Computed mutants of a helical minibinder against a bacterial low molecular weight protein arginine phosphatase

The surface covered by this binder is a shallow, mixed patch of the bacterial low molecular weight protein arginine phosphatase: several loops, two of them rich in small or nonpolar residues, beside a helix that offers both acidic and nonpolar side chains. Exposed arginines lie at one edge and a glutamate at another. The structures, and the judgments of binding drawn from them, are all computed; no experiment stands behind any of them.

Target sequence: MELLRVLFVCTGNICRSPMAEGLARHHAVRRGIPLSCASAGVGARSDLPASENGVQALRAKGVDIAEHRSQRIDGAQIEWADLIVAMEEEHRLAVREIPESTGKSVVLLSEWAGERPLGPGITDPIGGSPAEYARTADEIEGYIKRALARL
Starting binder sequence: MSEEEKEKLRRGIKTAIRYYNYLVEDPGFDLANPQDAFDIHELVLFSLYAPRGFEILGITKEELREMLKKMSAEEREEEYDRMIEIAKELVKQ

Predicted starting complex, target first:
Amino acid sequence: MELLRVLFVCTGNICRSPMAEGLARHHAVRRGIPLSCASAGVGARSDLPASENGVQALRAKGVDIAEHRSQRIDGAQIEWADLIVAMEEEHRLAVREIPESTGKSVVLLSEWAGERPLGPGITDPIGGSPAEYARTADEIEGYIKRALARL
Amino acid sequence: MSEEEKEKLRRGIKTAIRYYNYLVEDPGFDLANPQDAFDIHELVLFSLYAPRGFEILGITKEELREMLKKMSAEEREEEYDRMIEIAKELVKQ
Repeated sequence: MELLRVLFVCTGNICRSPMAEGLARHHAVRRGIPLSCASAGVGARSDLPASENGVQALRAKGVDIAEHRSQRIDGAQIEWADLIVAMEEEHRLAVREIPESTGKSVVLLSEWAGERPLGPGITDPIGGSPAEYARTADEIEGYIKRALARL
Repeated sequence: MSEEEKEKLRRGIKTAIRYYNYLVEDPGFDLANPQDAFDIHELVLFSLYAPRGFEILGITKEELREMLKKMSAEEREEEYDRMIEIAKELVKQ
């Protein structure tokens, strides 16, 4: 299998997509899958760390994202990606407005996992409790494991 | 507006308020900075209305940027308050 470049996309790039990036990188290494991961946000302010509750949720899983710095999605990142994975439908729609996305595969995380989306996607835990972040991290991890198993 | 649309907007209001409070408390954030003001207001609109926020308000991204440039930091905060109040009124109807 050739290297697969995956870009995870959410709104702010401080909660969901950094967790998805970290979990995907972690599990790909453990499975011997050649995956290169990045993340960005459609409304991101640049150069912020991941939310502390997100950092802690992943630390409980043995995954370290403390070095993450947020970035706004741009054409260069889209051109780099082989696959773009959105946390919600509105992220997919926002990506499609960027010209470089033409012809790129853009899927919801649930779709990448082989499941039919039943709602808008993964709820944003921003400003929520540690328990909210832990549940979001668990949901993302479940989808990541299933998606990697399908490669 | 359907009940499903109202419920989605209720979630959007919650998310928008959480993002605003999170970002304005960041030491590097400054509502007096025009780029910071635009960034946070754009994020609020996306949280409220997803991809159709500018269409729903009947303005362009450029128009919002120009509006905010003419405002003080206090007026920019008042504009955020107004965006939230409009959304809350839509949910009530």

The binder is a 93-residue helical minibinder, and its first two helices make most of the contacts. In helix 1, binder Arg18 pairs with target Glu132 and hydrogen-bonds to the backbone of target Ile126, while binder Tyr19 and Tyr22 cover target Thr11, Gly12, Ile14 and Ile126. In helix 2, binder Asp36 and Glu42 form salt bridges with target Arg45 and Arg72, and binder Phe46 sits among target Thr11, Val42, Glu90, His91 and Ala94. Target Thr11, Gly12 and Ile14 belong to the phosphate-binding loop of the enzyme's active site. Each mutant below is compared with the incumbent, the best design so far, which at first is the starting design.

If p.Lys88Arg is introduced, the predicted verdict for binding is no change. Binder residue 88 lies in the last helix and has no steady contact with the target as either lysine or arginine. Both side chains are positively charged, so a neutral prediction is unsurprising. The starting design remains the incumbent.

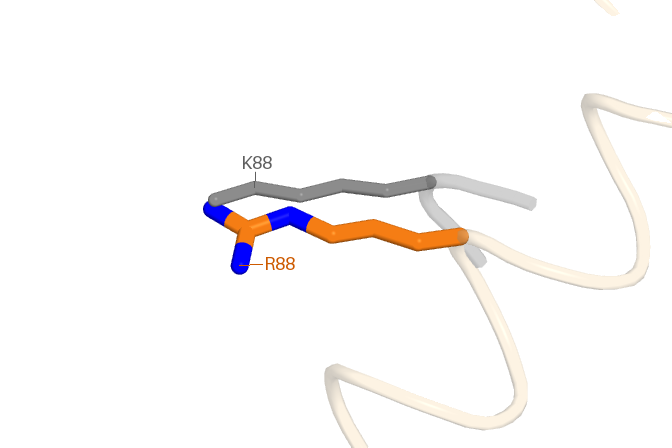
Close-up of p.Lys88Arg, with the old side chain in gray and the new one in orange; no target residue is close enough to be drawn in blue. Each close-up shows one of several predicted models, with close polar atoms joined by dashes; a bond that most other predictions lack is treated as absent in the text.

Introducing p.Pro51Trp is predicted to lower binding to the target. Binder Pro51 sits in the loop after helix 2 and packs on target Leu93, and Trp51 packs on the same leucine. The contacts therefore do not explain the loss. The incumbent is unchanged.

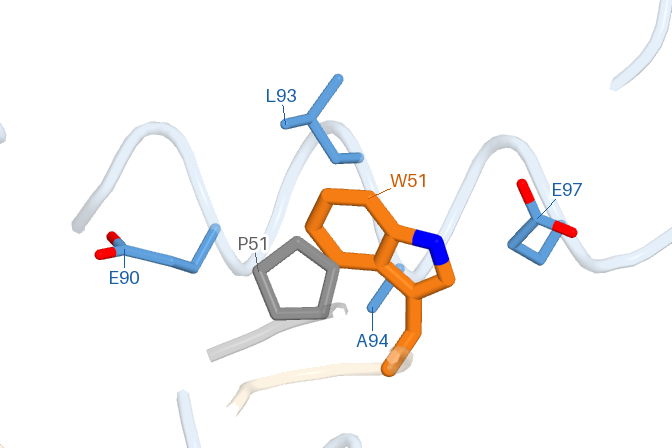
Close-up of p.Pro51Trp with target Glu90, Leu93, Ala94 and Glu97.

Swapped into the incumbent, p.Leu23Phe is predicted to boost binding to the target. Binder Leu23, in helix 1, only grazes target Arg45 and Leu48, whereas Phe23 packs on target Ile14 and Leu48. Elsewhere, binder Arg11 now packs on target Pro120 and binder Thr15 on target Asp124, while the backbone hydrogen bond from binder Gly28 to target Arg45 is lost. A plausible reason for the gain is that the larger aromatic side chain covers more nonpolar surface in this background. This mutant becomes the incumbent.

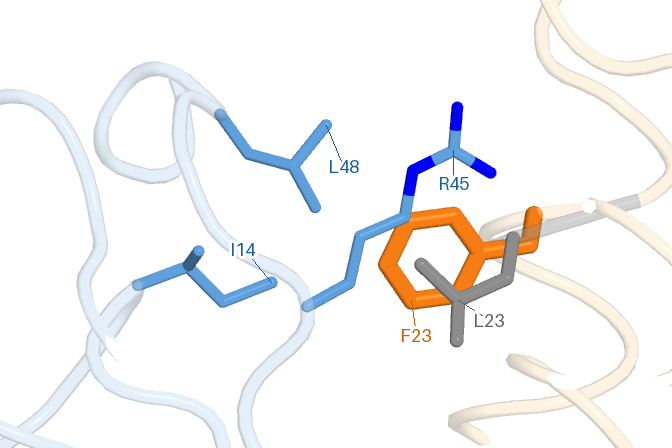
Close-up of p.Leu23Phe with target Ile14, Arg45 and Leu48.

For the p.Asp39Arg + p.Glu42Gln mutant, the predicted grip on the target loosens greatly. In the incumbent, both helix 2 residues face arginines: binder Asp39 packs on and forms a salt bridge with target Arg45, and binder Glu42 forms one with target Arg72. The mutant's placement is too uncertain for its new contacts to be read. The likely problem is charge, since one mutation puts a positive side chain where an acid met an arginine and the other removes a negative charge, but the two effects cannot be separated here. The incumbent stays.

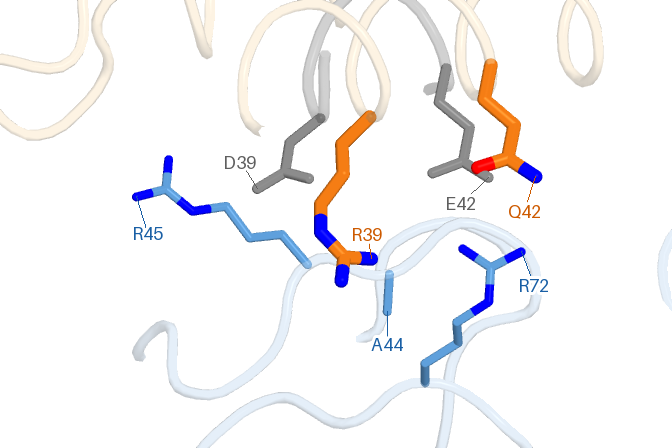
Close-up of p.Asp39Arg + p.Glu42Gln with target Ala44, Arg45 and Arg72.

The mutation p.Pro51Gly likely leaves complex formation unaffected, according to the prediction. In the current incumbent, binder Pro51 packs on target Ala94 and Glu97; Gly51, with no side chain, has no steady contact. Binder Phe23 gains packing on target Arg45. The proline's contacts may simply contribute little in this background. The incumbent is kept.

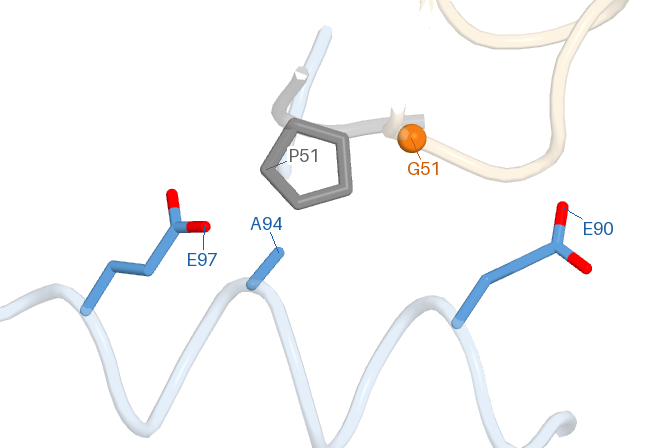
Close-up of p.Pro51Gly with target Glu90, Ala94 and Glu97.

If p.Leu43Ile is introduced, the predicted verdict for binding is improvement. Binder Leu43, in helix 2, packs on target Gly43, while Ile43 packs on target Thr11 instead. Binder Phe29 gains packing on target Arg45 and Leu48, but binder Arg11 loses target Pro120 and binder Phe23 loses target Ile14. Leucine and isoleucine match in size and polarity, so the gain may come from the changed set of neighbors rather than from added nonpolar bulk. This mutant becomes the incumbent.

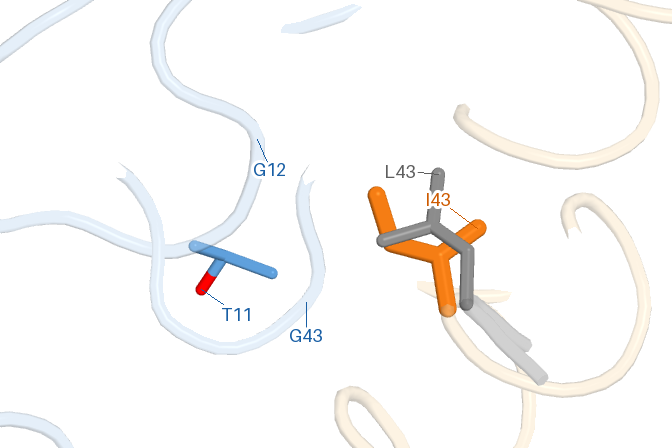
Close-up of p.Leu43Ile with target Thr11, Gly12 and Gly43.

Introducing p.Val91Ile is predicted to leave binding to the target intact. Binder residue 91 is near the end of the last helix, and neither valine nor isoleucine has a steady contact with the target. One small nonpolar side chain replaces another away from the interface, which fits the neutral result. The incumbent stays as it is.

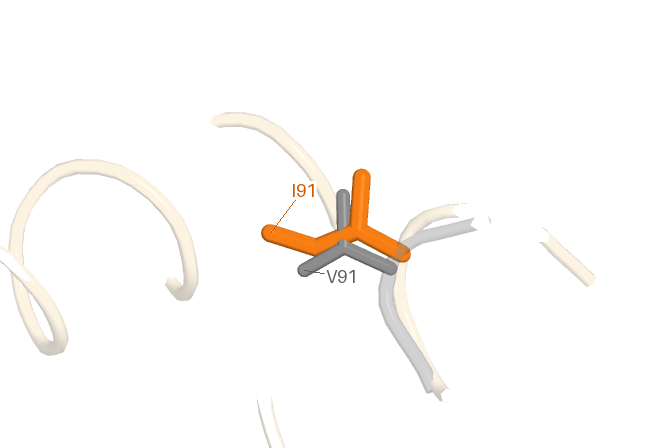
Close-up of p.Val91Ile, where no target residue is close enough to be drawn.

Swapped into the incumbent, p.Tyr22Trp + p.Lys61Leu is predicted to impair binding to the target. Binder Tyr22, in helix 1, packs on target Ile14 and Ile126, and Trp22 packs on the same pair. Binder Lys61, in helix 4, lies near the like charge of target Arg72, and Leu61 has no steady contact. Binder Arg11 even regains target Pro120. Nothing in these contacts accounts for the loss, and the pair does not show which mutation is responsible. The incumbent is retained.

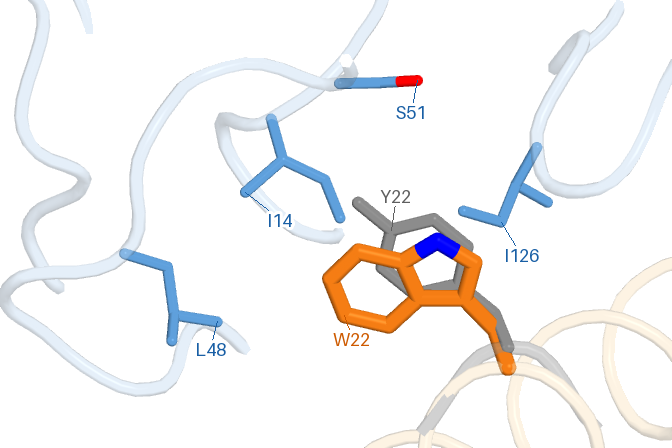
Close-up of p.Tyr22Trp, from the mutant that also carries p.Lys61Leu, with target Ile14, Leu48, Ser51 and Ile126.

For the p.Glu42Phe mutant, the predicted grip on the target loosens. Binder Glu42 forms a salt bridge with target Arg72; Phe42 packs on target Gly43 and Arg72 instead. Binder Tyr19 gains packing on target Gly12, and binder Phe29 loses target Leu48. The likely cost is the negative charge, which packing by an uncharged ring does not replace. The incumbent holds.

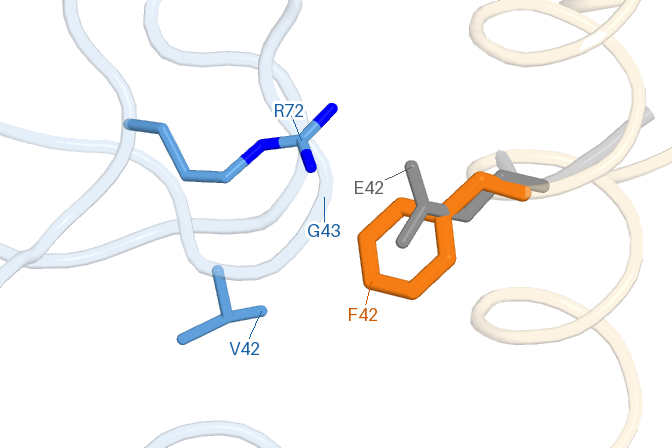
Close-up of p.Glu42Phe with target Val42, Gly43 and Arg72.

The mutation p.Arg11Trp likely disfavors complex formation, according to the prediction. Binder Arg11, in helix 1, only brushes target Pro120, and Trp11 has no steady contact at all. Binder Phe29 also loses its packing on target Leu48. These are modest changes, and they explain the result only in part. The incumbent is not replaced.

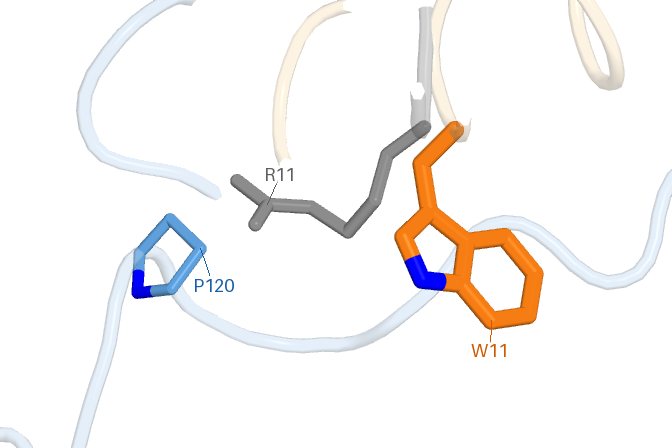
Close-up of p.Arg11Trp with target Pro120.

If p.Arg18Met is introduced, the predicted verdict for binding is severe impairment. Binder Arg18 hydrogen-bonds to the backbone of target Ile126, packs on target Ile126 and Gly127, and forms a salt bridge with target Glu132. Met18 keeps the packing but loses both polar interactions, and binder Thr15 loses target Asp124. Methionine has no charge to pair with the glutamate, which probably accounts for much of the drop. The incumbent stays in place.

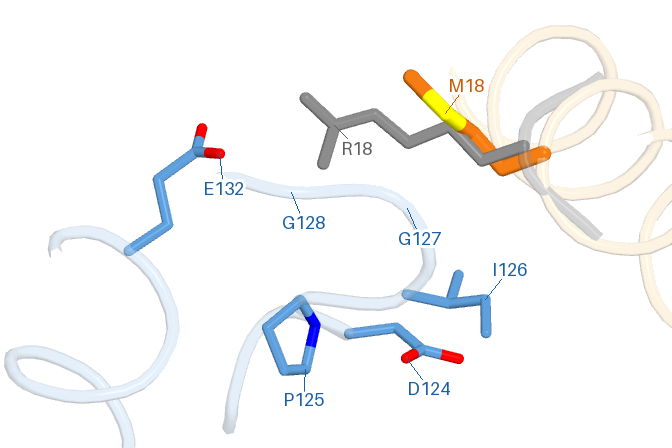
Close-up of p.Arg18Met with target Asp124, Pro125, Ile126, Gly127, Gly128 and Glu132.

Introducing p.Pro27Leu + p.Ala50Gly is predicted to raise binding to the target. Binder Pro27, toward the end of helix 1, has no steady contact, whereas Leu27 packs on target Leu48. In the loop after helix 2, binder Ala50 packs on target Glu90 and Gly50 merely grazes it. Binder Phe46 and Pro51 now pack on that glutamate, and binder Arg11 on target Pro120, while binder Phe23 loses target Leu48. The new nonpolar contact at Leu48 may help, but the two mutations are not tested apart. This mutant becomes the incumbent.

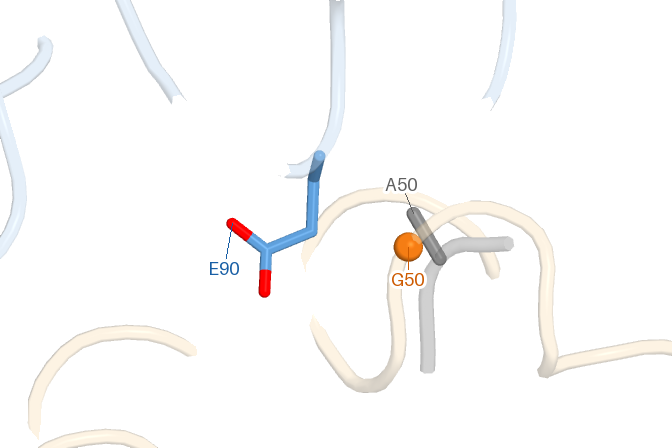
Close-up of p.Ala50Gly, from the mutant that also carries p.Pro27Leu, with target Glu90.

Swapped into the incumbent, p.Tyr22Leu is predicted to impair binding to the target. Binder Tyr22 packs on target Ile14 and Ile126, but Leu22 reaches only Ile126. Binder Tyr19 gains a hydrogen bond to the backbone of target Gly12 yet no longer packs on target Asp124; binder Phe29 loses target Leu48, and binder Asp39 its packing on target Arg45. The smaller side chain probably covers too little of this nonpolar spot. The incumbent is unchanged.

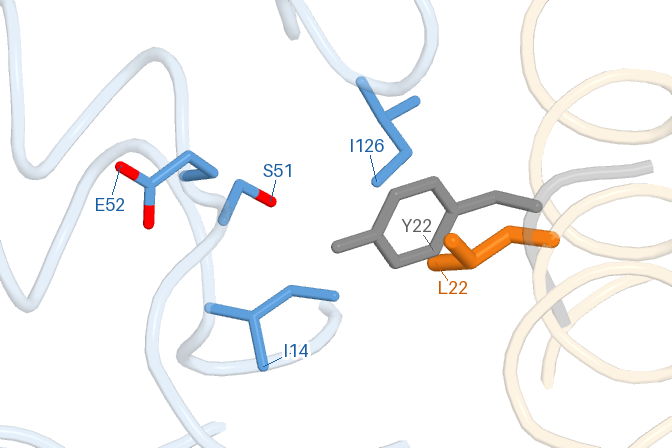
Close-up of p.Tyr22Leu with target Ile14, Ser51, Glu52 and Ile126.

For the p.Gly50Arg + p.Pro51His mutant, the predicted grip on the target loosens. Binder Gly50 grazes target Glu90, whereas Arg50 packs on it and forms a salt bridge. Binder Pro51 packs on target Glu90, Leu93 and Ala94, but His51 keeps only Leu93, and binder Arg11 loses target Pro120. The added charge pair apparently does not make up for what is lost, though the pair hides each mutation's share. The incumbent remains.

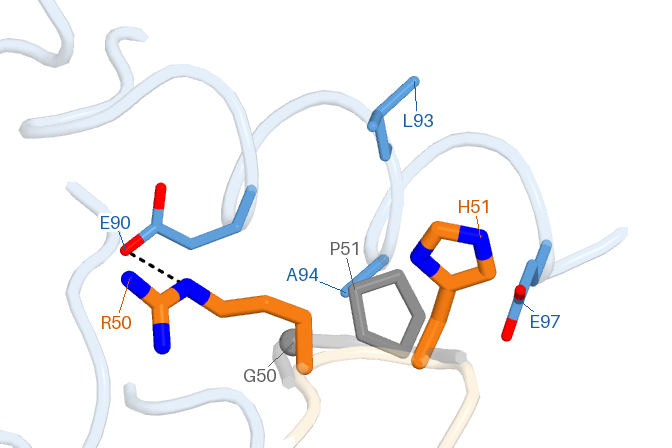
Close-up of p.Gly50Arg + p.Pro51His with target Glu90, Leu93, Ala94 and Glu97.

The mutation p.Pro51Trp, now tried in the newer background, likely leaves complex formation unaffected, according to the prediction. Binder Trp51 packs on target Leu93, Ala94 and Glu97 and makes a backbone hydrogen bond to target Glu90, in place of the proline's packing on Glu90, Leu93 and Ala94. The same mutation is predicted to be harmful in the starting design, so its effect seems to depend on the surrounding sequence. The incumbent is kept.

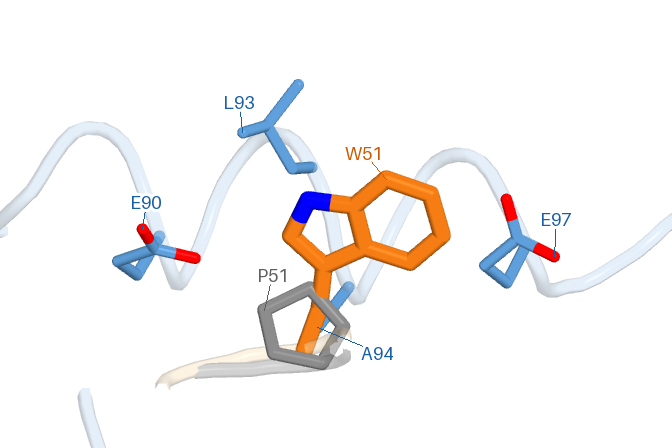
Close-up of p.Pro51Trp in the newer background with target Glu90, Leu93, Ala94 and Glu97.

If p.Phe23Leu is introduced, the predicted verdict for binding is no change. Binder Phe23 now only skims target Ile14 and Leu48, and Leu23 has no steady contact. Binder Tyr19 trades its hydrogen bond and packing at target Asp124 for a hydrogen bond to the backbone of target Gly12, and binder Asp39 loses its packing on target Arg45. Perhaps the aromatic ring matters less here because binder Leu27 already covers Leu48. The incumbent stays.

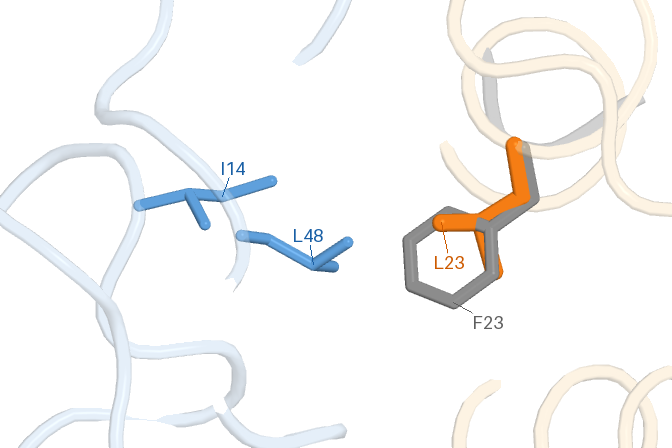
Close-up of p.Phe23Leu with target Ile14 and Leu48.

Introducing p.Lys61Leu is predicted to leave binding to the target intact. Binder Lys61 sits near the like charge of target Arg72, and Leu61 only touches that arginine lightly; binder Tyr19 loses target Thr11. Removing the like charge brings no predicted gain, so any repulsion is probably weak. The incumbent is again retained.

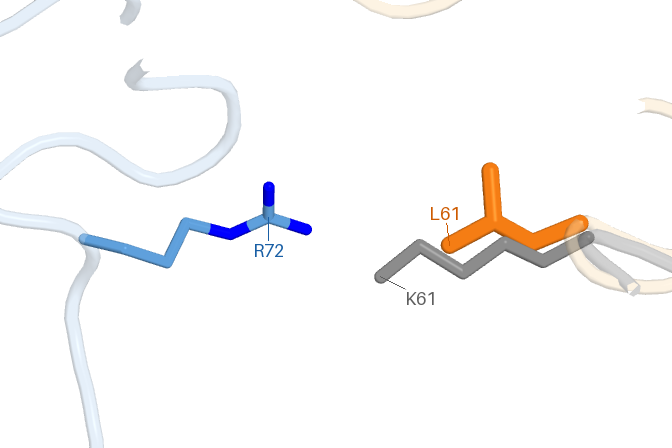
Close-up of p.Lys61Leu with target Arg72.

The best design overall is therefore the p.Pro27Leu + p.Ala50Gly mutant, which also carries p.Leu23Phe and p.Leu43Ile. It is predicted to bind far better than the starting design, and its modelled interface is a confident one.

Final binder sequence: MSEEEKEKLRRGIKTAIRYYNYFVEDLGFDLANPQDAFDIHEIVLFSLYGPRGFEILGITKEELREMLKKMSAEEREEEYDRMIEIAKELVKQ

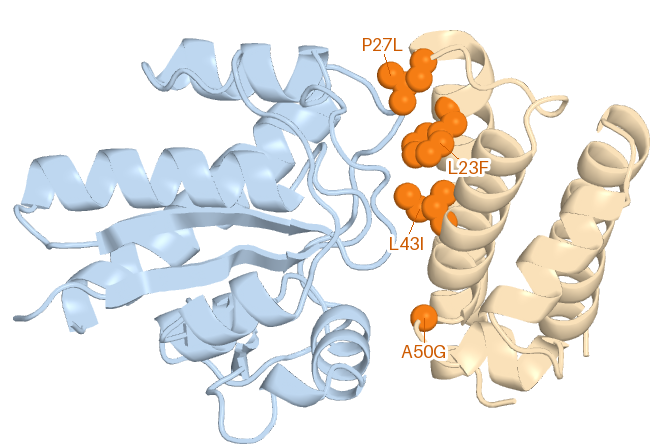
The whole final complex, with the target in pale blue, the binder in pale orange, and the side chains that differ from the start as orange spheres.

Taken together, the predictions favor a binder that answers this target's charges and fills its nonpolar spots. Position 18 needs a positive, hydrogen-bonding side chain for target Glu132 and the backbone of Ile126; an uncharged replacement is the clearest single change to avoid. Position 42 favors an acid facing target Arg72, and an aromatic there is predicted to be worse. Acids at 36 and 39 match target Arg45, although 36 is untested and 39 is changed only together with 42.

Position 22 favors tyrosine against target Ile14 and Ile126: leucine is predicted to be worse, and tryptophan falls short only in a double mutant. Isoleucine is favored over leucine at 43, and arginine over tryptophan at 11. Leucine at 27 with glycine at 50 is favored as a pair. Phenylalanine at 23 helps early but is matched by leucine later. Position 51 tolerates glycine in one background and tryptophan in another, so its lesson is uncertain. Position 61 accepts lysine or leucine in the final design, and the conservative changes at 88 and 91, away from the target, offer no predicted gain.